How can a small protein grip a surface where leucine, isoleucine and valine lie among lysines, arginine and glutamate? Covering hydrocarbon is favorable, but burying a charge without a partner is costly. That is the problem posed by this largely helical site on a type II toxin-antitoxin system RelE/ParE family toxin from Bacteroidota.

Target sequence: MATRKVVWSPRASKELKAILEFYILRNGNKRYSKKVLNSVEKLMTTIASNNHIGRPTSNDRTRVVTHDVFLIFYEISEDEINILSFWDNRQNPDNSITKVDP

Starting minibinder, 69 residues: DEEEEEEKEDEILFEVLPKIMEIYKNSDHKLSFKELEKDFKELLKKRGLKKISDGMLNILITIVILGDQ

Structure prediction before any mutation:
């Protein structure tokens, strides 16, 4: 089977939680954070089925996919897709991890 | 309407998520992934949400266990 299990690192988990909490607090409601969660769930399904949809970073093992305003960093292992980091690009427009120009 | 029903289900998810975080914390962080998954599904069912994808559960339970460190 080409589909791999998606596993989240503690770092990525903390980053996603912080993003959800930030927008709940900023917006005074849960609507945008719910949209983010739905989008992330769909993206994880897509990555599990199409492991190389993300572009490589300067680290050959790490790939990045841009989804809306978020950057999701992951790597492919034997049976797993490891979600390494989750960034809100609106809060960090100068993201050095994505500075690689082809 | 399918879009309206999905929005209500998403609201239920965010109402239950803090409760699961509280349950995990009150257990002194001893509940397993499977136990939290079971508790999550039970609370969602009580709120009228009959189905939740495995992918969404994986994300939410991971946030509960790993995102609180």

The binder mainly uses helices 1 and 3. Its F14 lies against target I24, K30, S33, K34 and L37, while its M56, I59, L60 and I63 line the other contact helix. All structures and binding effects here are computed, not measured. Each variant carries substitutions in the binder and is compared with the current lead, initially the starting design.

## Variant 1

Before I order E11W with I63V, does the pair hurt binding?

Prediction: Yes, binding suffers. Binder E11 has no steady contact, whereas I63 rests on target L16 and K17. The shorter valine may cover them less well, but the variant has no reliable pose to confirm this.

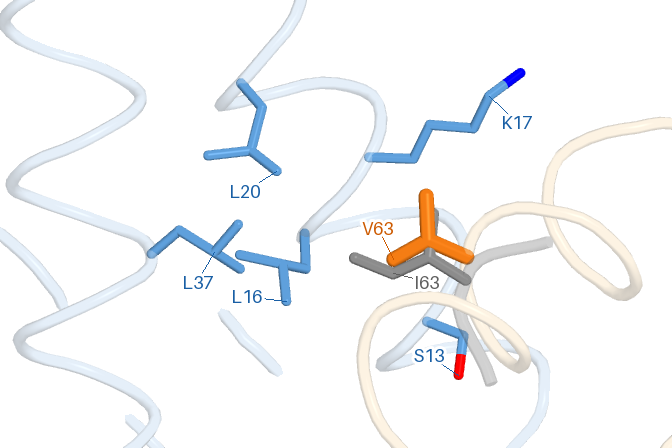
I63V near target L16 and K17, with the old side chain gray, the new one orange and target residues blue. Here and below, any dashes link polar atoms that lie close in one sampled model; only those that persist from model to model count as bonds in the text.

## Variant 2

How does M21E with I63W look for binding?

Prediction: Poor; binding deteriorates. Both original residues touch target K17. Glutamate could suit that lysine, while tryptophan may be too bulky, but the binder's placement is uncertain and neither substitution is isolated.

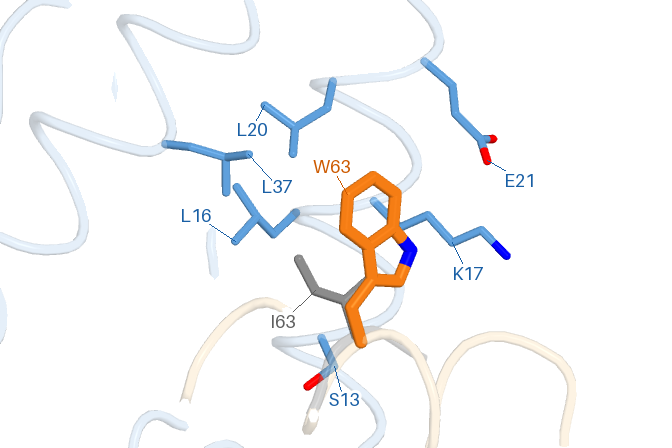
I63W near target L16, K17 and L20.

## Variant 3

Is L66K expected to strengthen or weaken binding?

Prediction: It strengthens binding and becomes the current lead. Near the end of helix 3, leucine's contact with target P10 gives way to a hydrogen bond with the backbone of target W8, plausibly helped by lysine's reach. Binder D68 also gains a salt bridge to target K17.

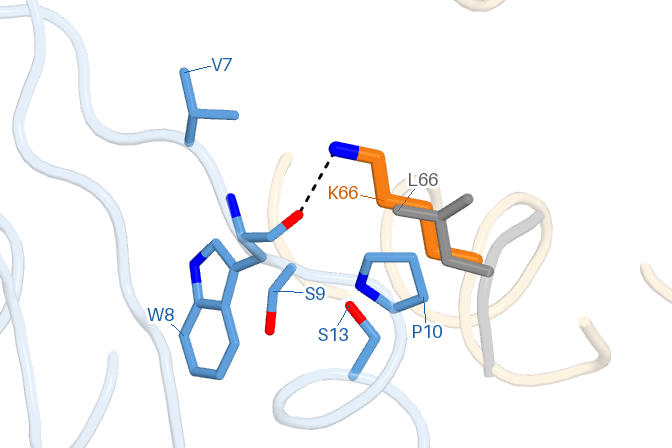
L66K beside target W8 and P10.

## Variant 4

Would L13Y, M56L, I63H and G67Y together hurt binding?

Prediction: Yes, severely. In the lead, L13, M56 and I63 all pack against the target, and G67 grazes target S13, K14 and K17. No dependable pose emerges; polar histidine or crowding by tyrosine could be responsible.

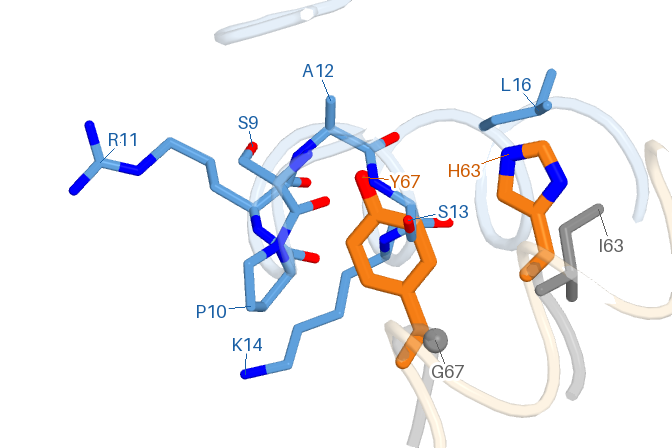
I63H and G67Y laid onto the earlier pose, near target S13, K14 and L16.

## Variant 5

How does K66S look for binding?

Prediction: Poor; binding weakens. Serine only brushes target P10, S13 and K14, apparently too short to keep the bond to target W8. Binder D68 also loses its salt bridge, and binder Q69 its backbone hydrogen bond to target K14, suggesting that lysine steadies this whole end.

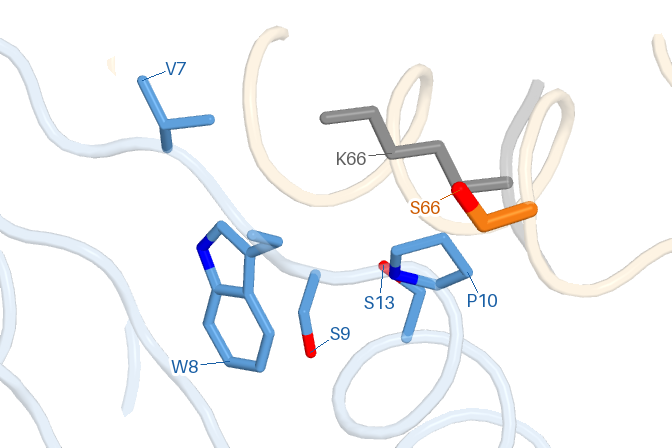
K66S near target W8, P10 and S13.

## Variant 6

Do E7Y, D10Q and K66V strengthen or weaken binding?

Prediction: They weaken it greatly. Glutamine cannot keep binder D10's salt bridge to target K34, valine has no side-chain donor for target W8, and E7Y removes a charge near target R31. With the pose unresolved, these causes remain inferences.

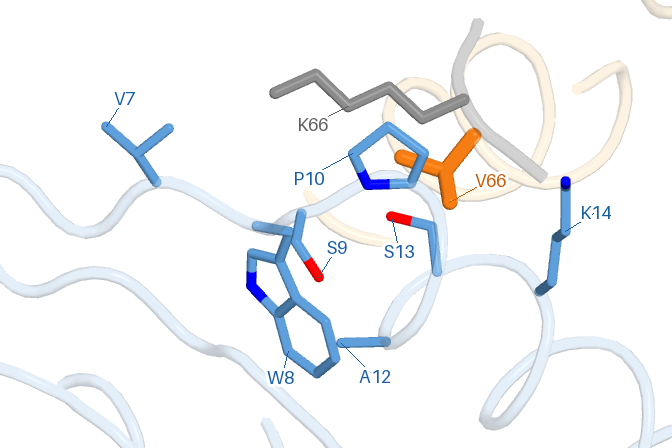
K66V laid onto the earlier pose, near target W8 and P10.

## Variant 7

Before E7D, D10G, F14Y and D68K go on order, do they hurt binding?

Prediction: Yes, binding declines. The acids that pair with target K34 and K17 disappear, and binder F14 gains a hydroxyl in close quarters. Lysine at 68 might also repel target K17, though no trustworthy arrangement is found.

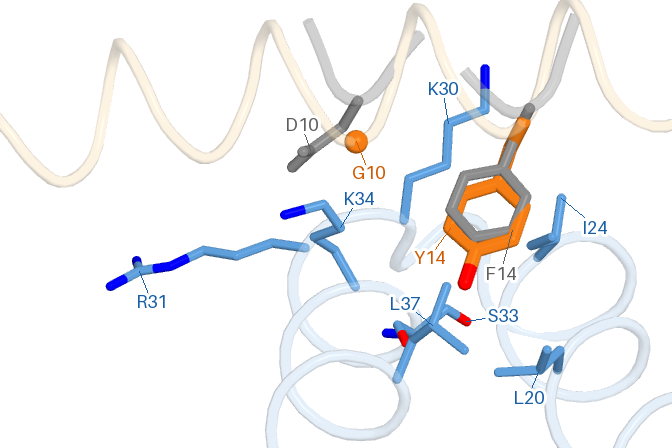
F14Y and D10G near target I24, K30 and K34.

## Variant 8

What is the outlook for F14R with M56V?

Prediction: Very poor; binding drops sharply. Both original side chains cover target L37. Arginine would bring positive charge between target K30 and K34, and valine offers less reach, which may explain why the binder finds no clear seat.

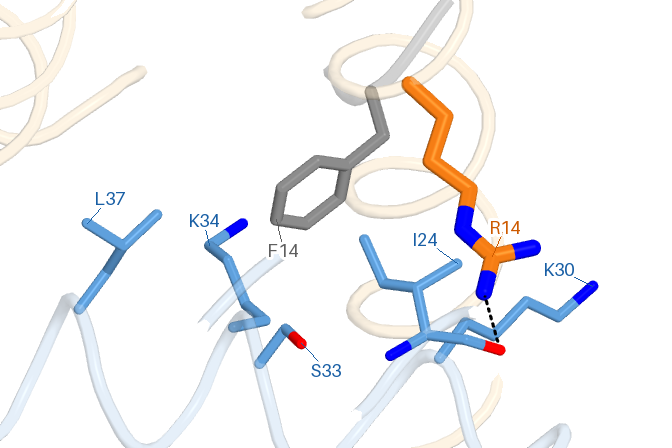
F14R among target I24, K30, K34 and L37.

## Variant 9

Is binding stronger or weaker with F14Q, I59N and G67Q?

Prediction: Much weaker. Amides replace the binder's F14 ring and the isoleucine lying on target V40 and E41, while position 67 grows. Lost hydrophobic packing is a likely cause, although the new contacts cannot be assigned.

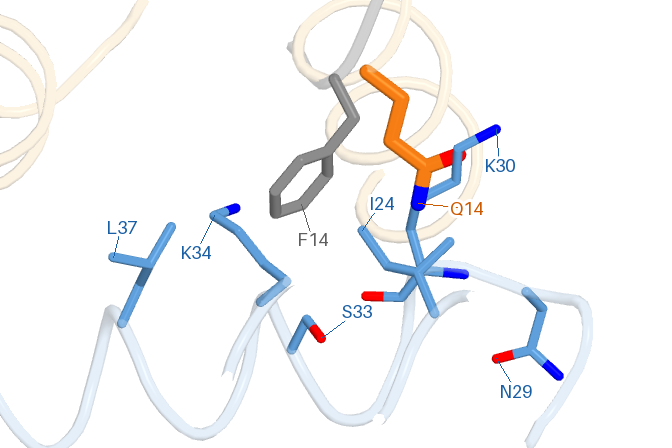
F14Q laid onto the earlier pose, near target I24, K34 and L37.

## Variant 10

Would ordering E7W, M56Q and I59R cost binding?

Prediction: Yes, a great deal. Binder E7 is peripheral, but M56 and I59 cover target L37 and V40, respectively. Polar replacements probably suit that hydrocarbon poorly, even with target E41 available to arginine. The docking is too uncertain to tell.

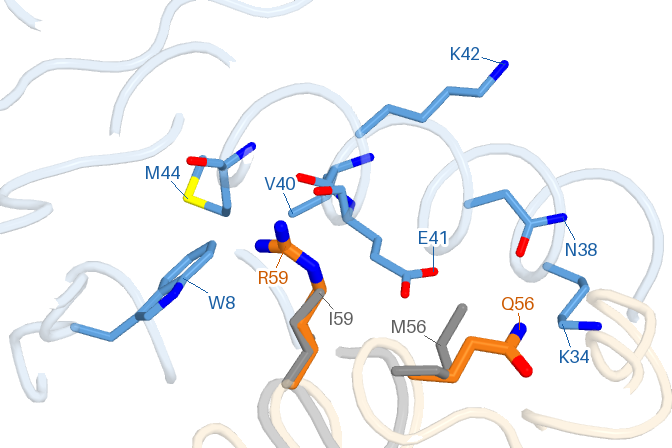
I59R and M56Q laid onto the earlier pose, near target N38, V40 and E41.

## Variant 11

How does M21D with M56I look?

Prediction: Promising; binding improves, and both are carried forward. Aspartate turns a packing contact with target K17 into a salt bridge. Isoleucine packs against target L37, N38 and E41, though methionine's backbone hydrogen bond to E41 goes. Either substitution could supply the gain.

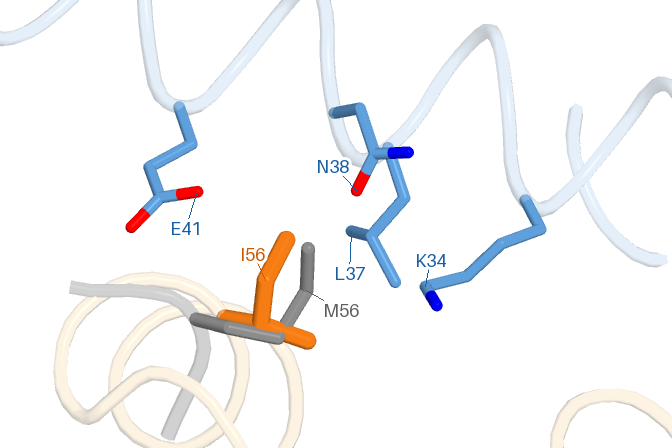
M56I against target L37, N38 and E41.

## Variant 12

Should E7D with I56A strengthen or weaken binding?

Prediction: It weakens binding markedly. The lead's E7 now forms a salt bridge with target R31, which the shorter aspartate loses. Alanine keeps target L37 but lets go of N38 and E41. Reach seems to matter, and a new bridge from binder E9 to target K34 does not compensate.

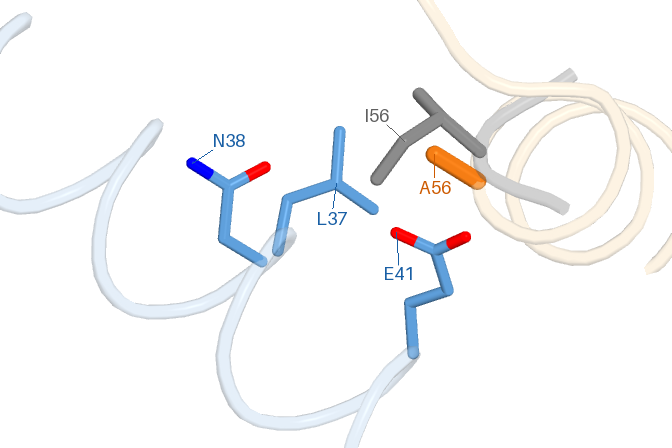
I56A beside target L37, N38 and E41.

## Variant 13

Before I order E5K, D10N and E15D, do they hurt binding?

Prediction: No, they help, giving a new lead. Binder D15 gains a salt bridge to target K30. Binder N10 still leans on target K34 but gives up the charge pairing, and K5 makes no lasting contact. The new bridge may contribute, but it is not tested alone.

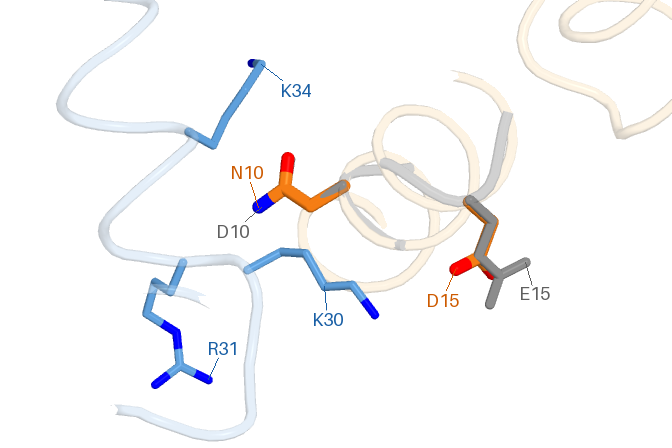
D10N and E15D near target K30, R31 and K34.

## Variant 14

How do E37V, K45R and D68N look?

Prediction: Unremarkable; binding is about unchanged, and the lead stays. The two helix 2 positions remain off the interface. Asparagine trades the salt bridge to target K17 for a hydrogen bond, perhaps an adequate substitute, while binder I63 loses touch with target S13.

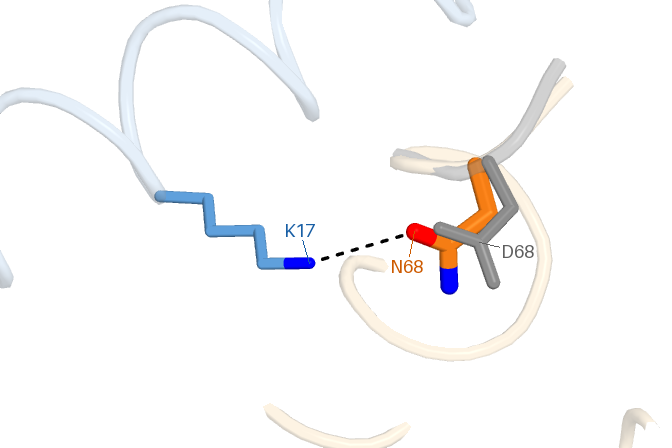
D68N beside target K17.

## Variant 15

Do N10W, G55N, K66S and Q69E strengthen or weaken binding?

Prediction: They weaken it greatly. In the lead, N10 meets target K34, G55 skims target E41, K66 bonds to target W8, and Q69 holds target P10 and K14. The variant cannot be placed reliably. K66S is unfavorable alone in variant 5, so it probably contributes.

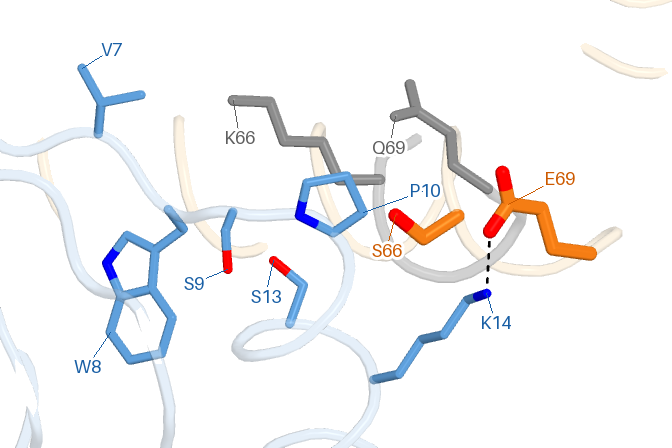
K66S and Q69E near target W8, P10 and K14.

## Variant 16

Would D1S, P18A, N26K and K50F harm binding?

Prediction: No, binding improves, and this becomes the current lead. None of these positions touches the target steadily before or after, so contacts do not explain the gain. Replacing proline might stabilize helix 1, but that is conjecture.

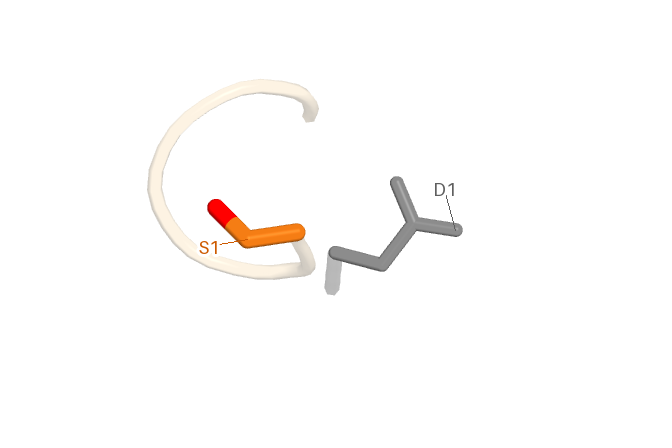
D1S, with no target residue close enough to draw.

## Variant 17

How does K45R with I52V look?

Prediction: Essentially neutral, so neither is kept. These conservative substitutions, in helix 2 and the following loop, involve no persistent target contact in either design.

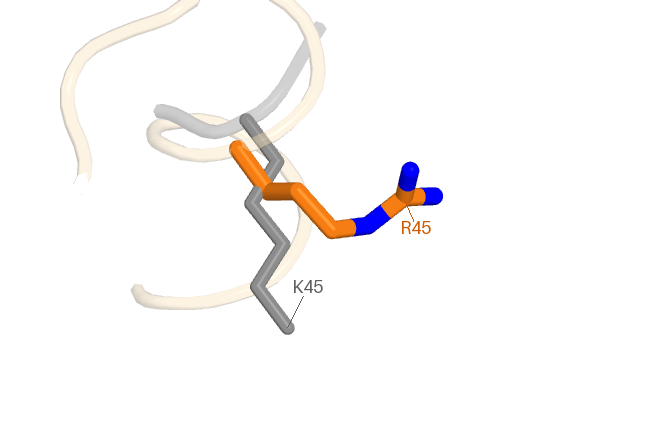
K45R, with no target residue near enough to show.

## Variant 18

Is E3F with G67Y expected to strengthen or weaken binding?

Prediction: It weakens binding substantially. Position 3 stays out of contact. Tyrosine, replacing a glycine close to target S13 and K14, packs and hydrogen-bonds with target E21 in a shifted pose. Binder D68 loses target K17, and binder I63 loses target S13. Although binder K25 also leaves the like-charged K17, accommodating the ring seems to cost more than it returns.

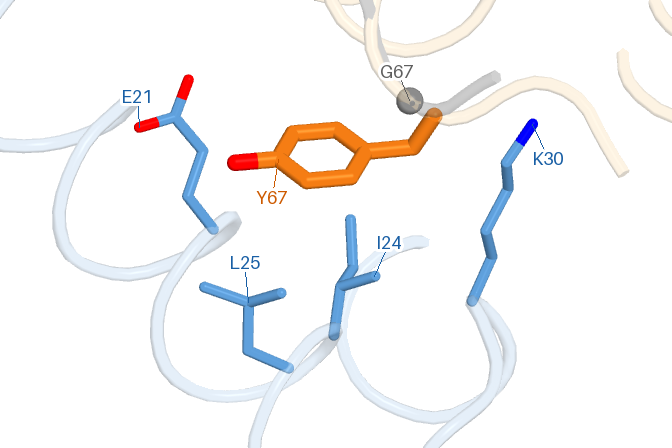
G67Y near target E21, I24 and L25, with the old binder laid onto the new pose.

## Variant 19

Before I order E9D, N10D, D39E and K46E, do they hurt binding?

Prediction: No, binding is about the same, and the lead stands. Aspartate at 10 restores the salt bridge to target K34, while the other positions make no steady contact. An extra charge pair need not help, perhaps because water competes for both partners.

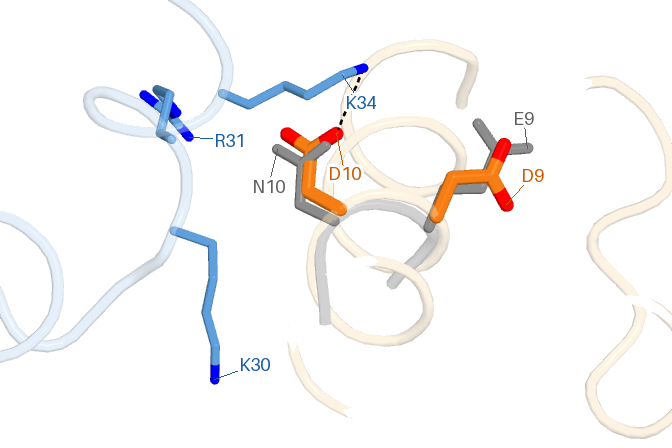
N10D and E9D near target K30, R31 and K34.

## What does this target want from a binder?

The best design is variant 16, predicted to bind far better than the start. It carries D1S, E5K, D10N, E15D, P18A, M21D, N26K, K50F, M56I and L66K.

Final sequence: SEEEKEEKENEILFDVLAKIDEIYKKSDHKLSFKELEKDFKELLKKRGLFKISDGILNILITIVIKGDQ

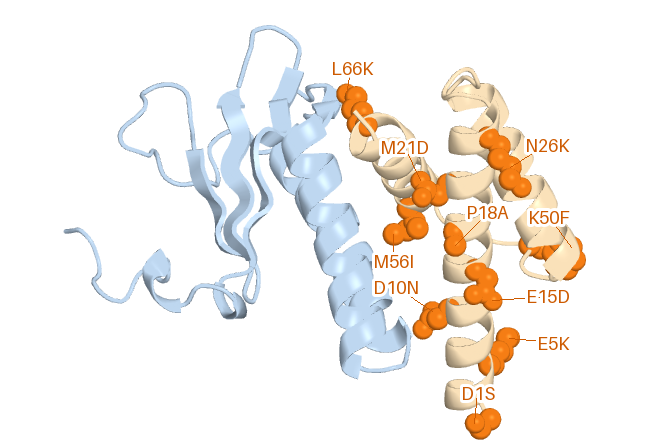
The final complex, with the target pale blue, the binder pale orange and side chains that differ from the start as orange spheres.

The predictions favor a hydrophobic center: binder F14 against target I24 and the nearby lysine stems, I56, I59 and L60 around target L37, and I63 on target L16. Around it, the binder's acids E7, E11, D21 and D68 meet target R31, K30 and K17, with E11 rather than D15 pairing with K30 in the final model. Positions 10 and 68 appear to accept aspartate or asparagine. Lysine at 66, bonding to the backbone of target W8, has the clearest support because it is tested alone.

The predictions argue against shortening that lysine and, less certainly because the substitutions come in groups, against polar residues at 14 or 59, alanine at 56, replacing I63, and bulk at G67.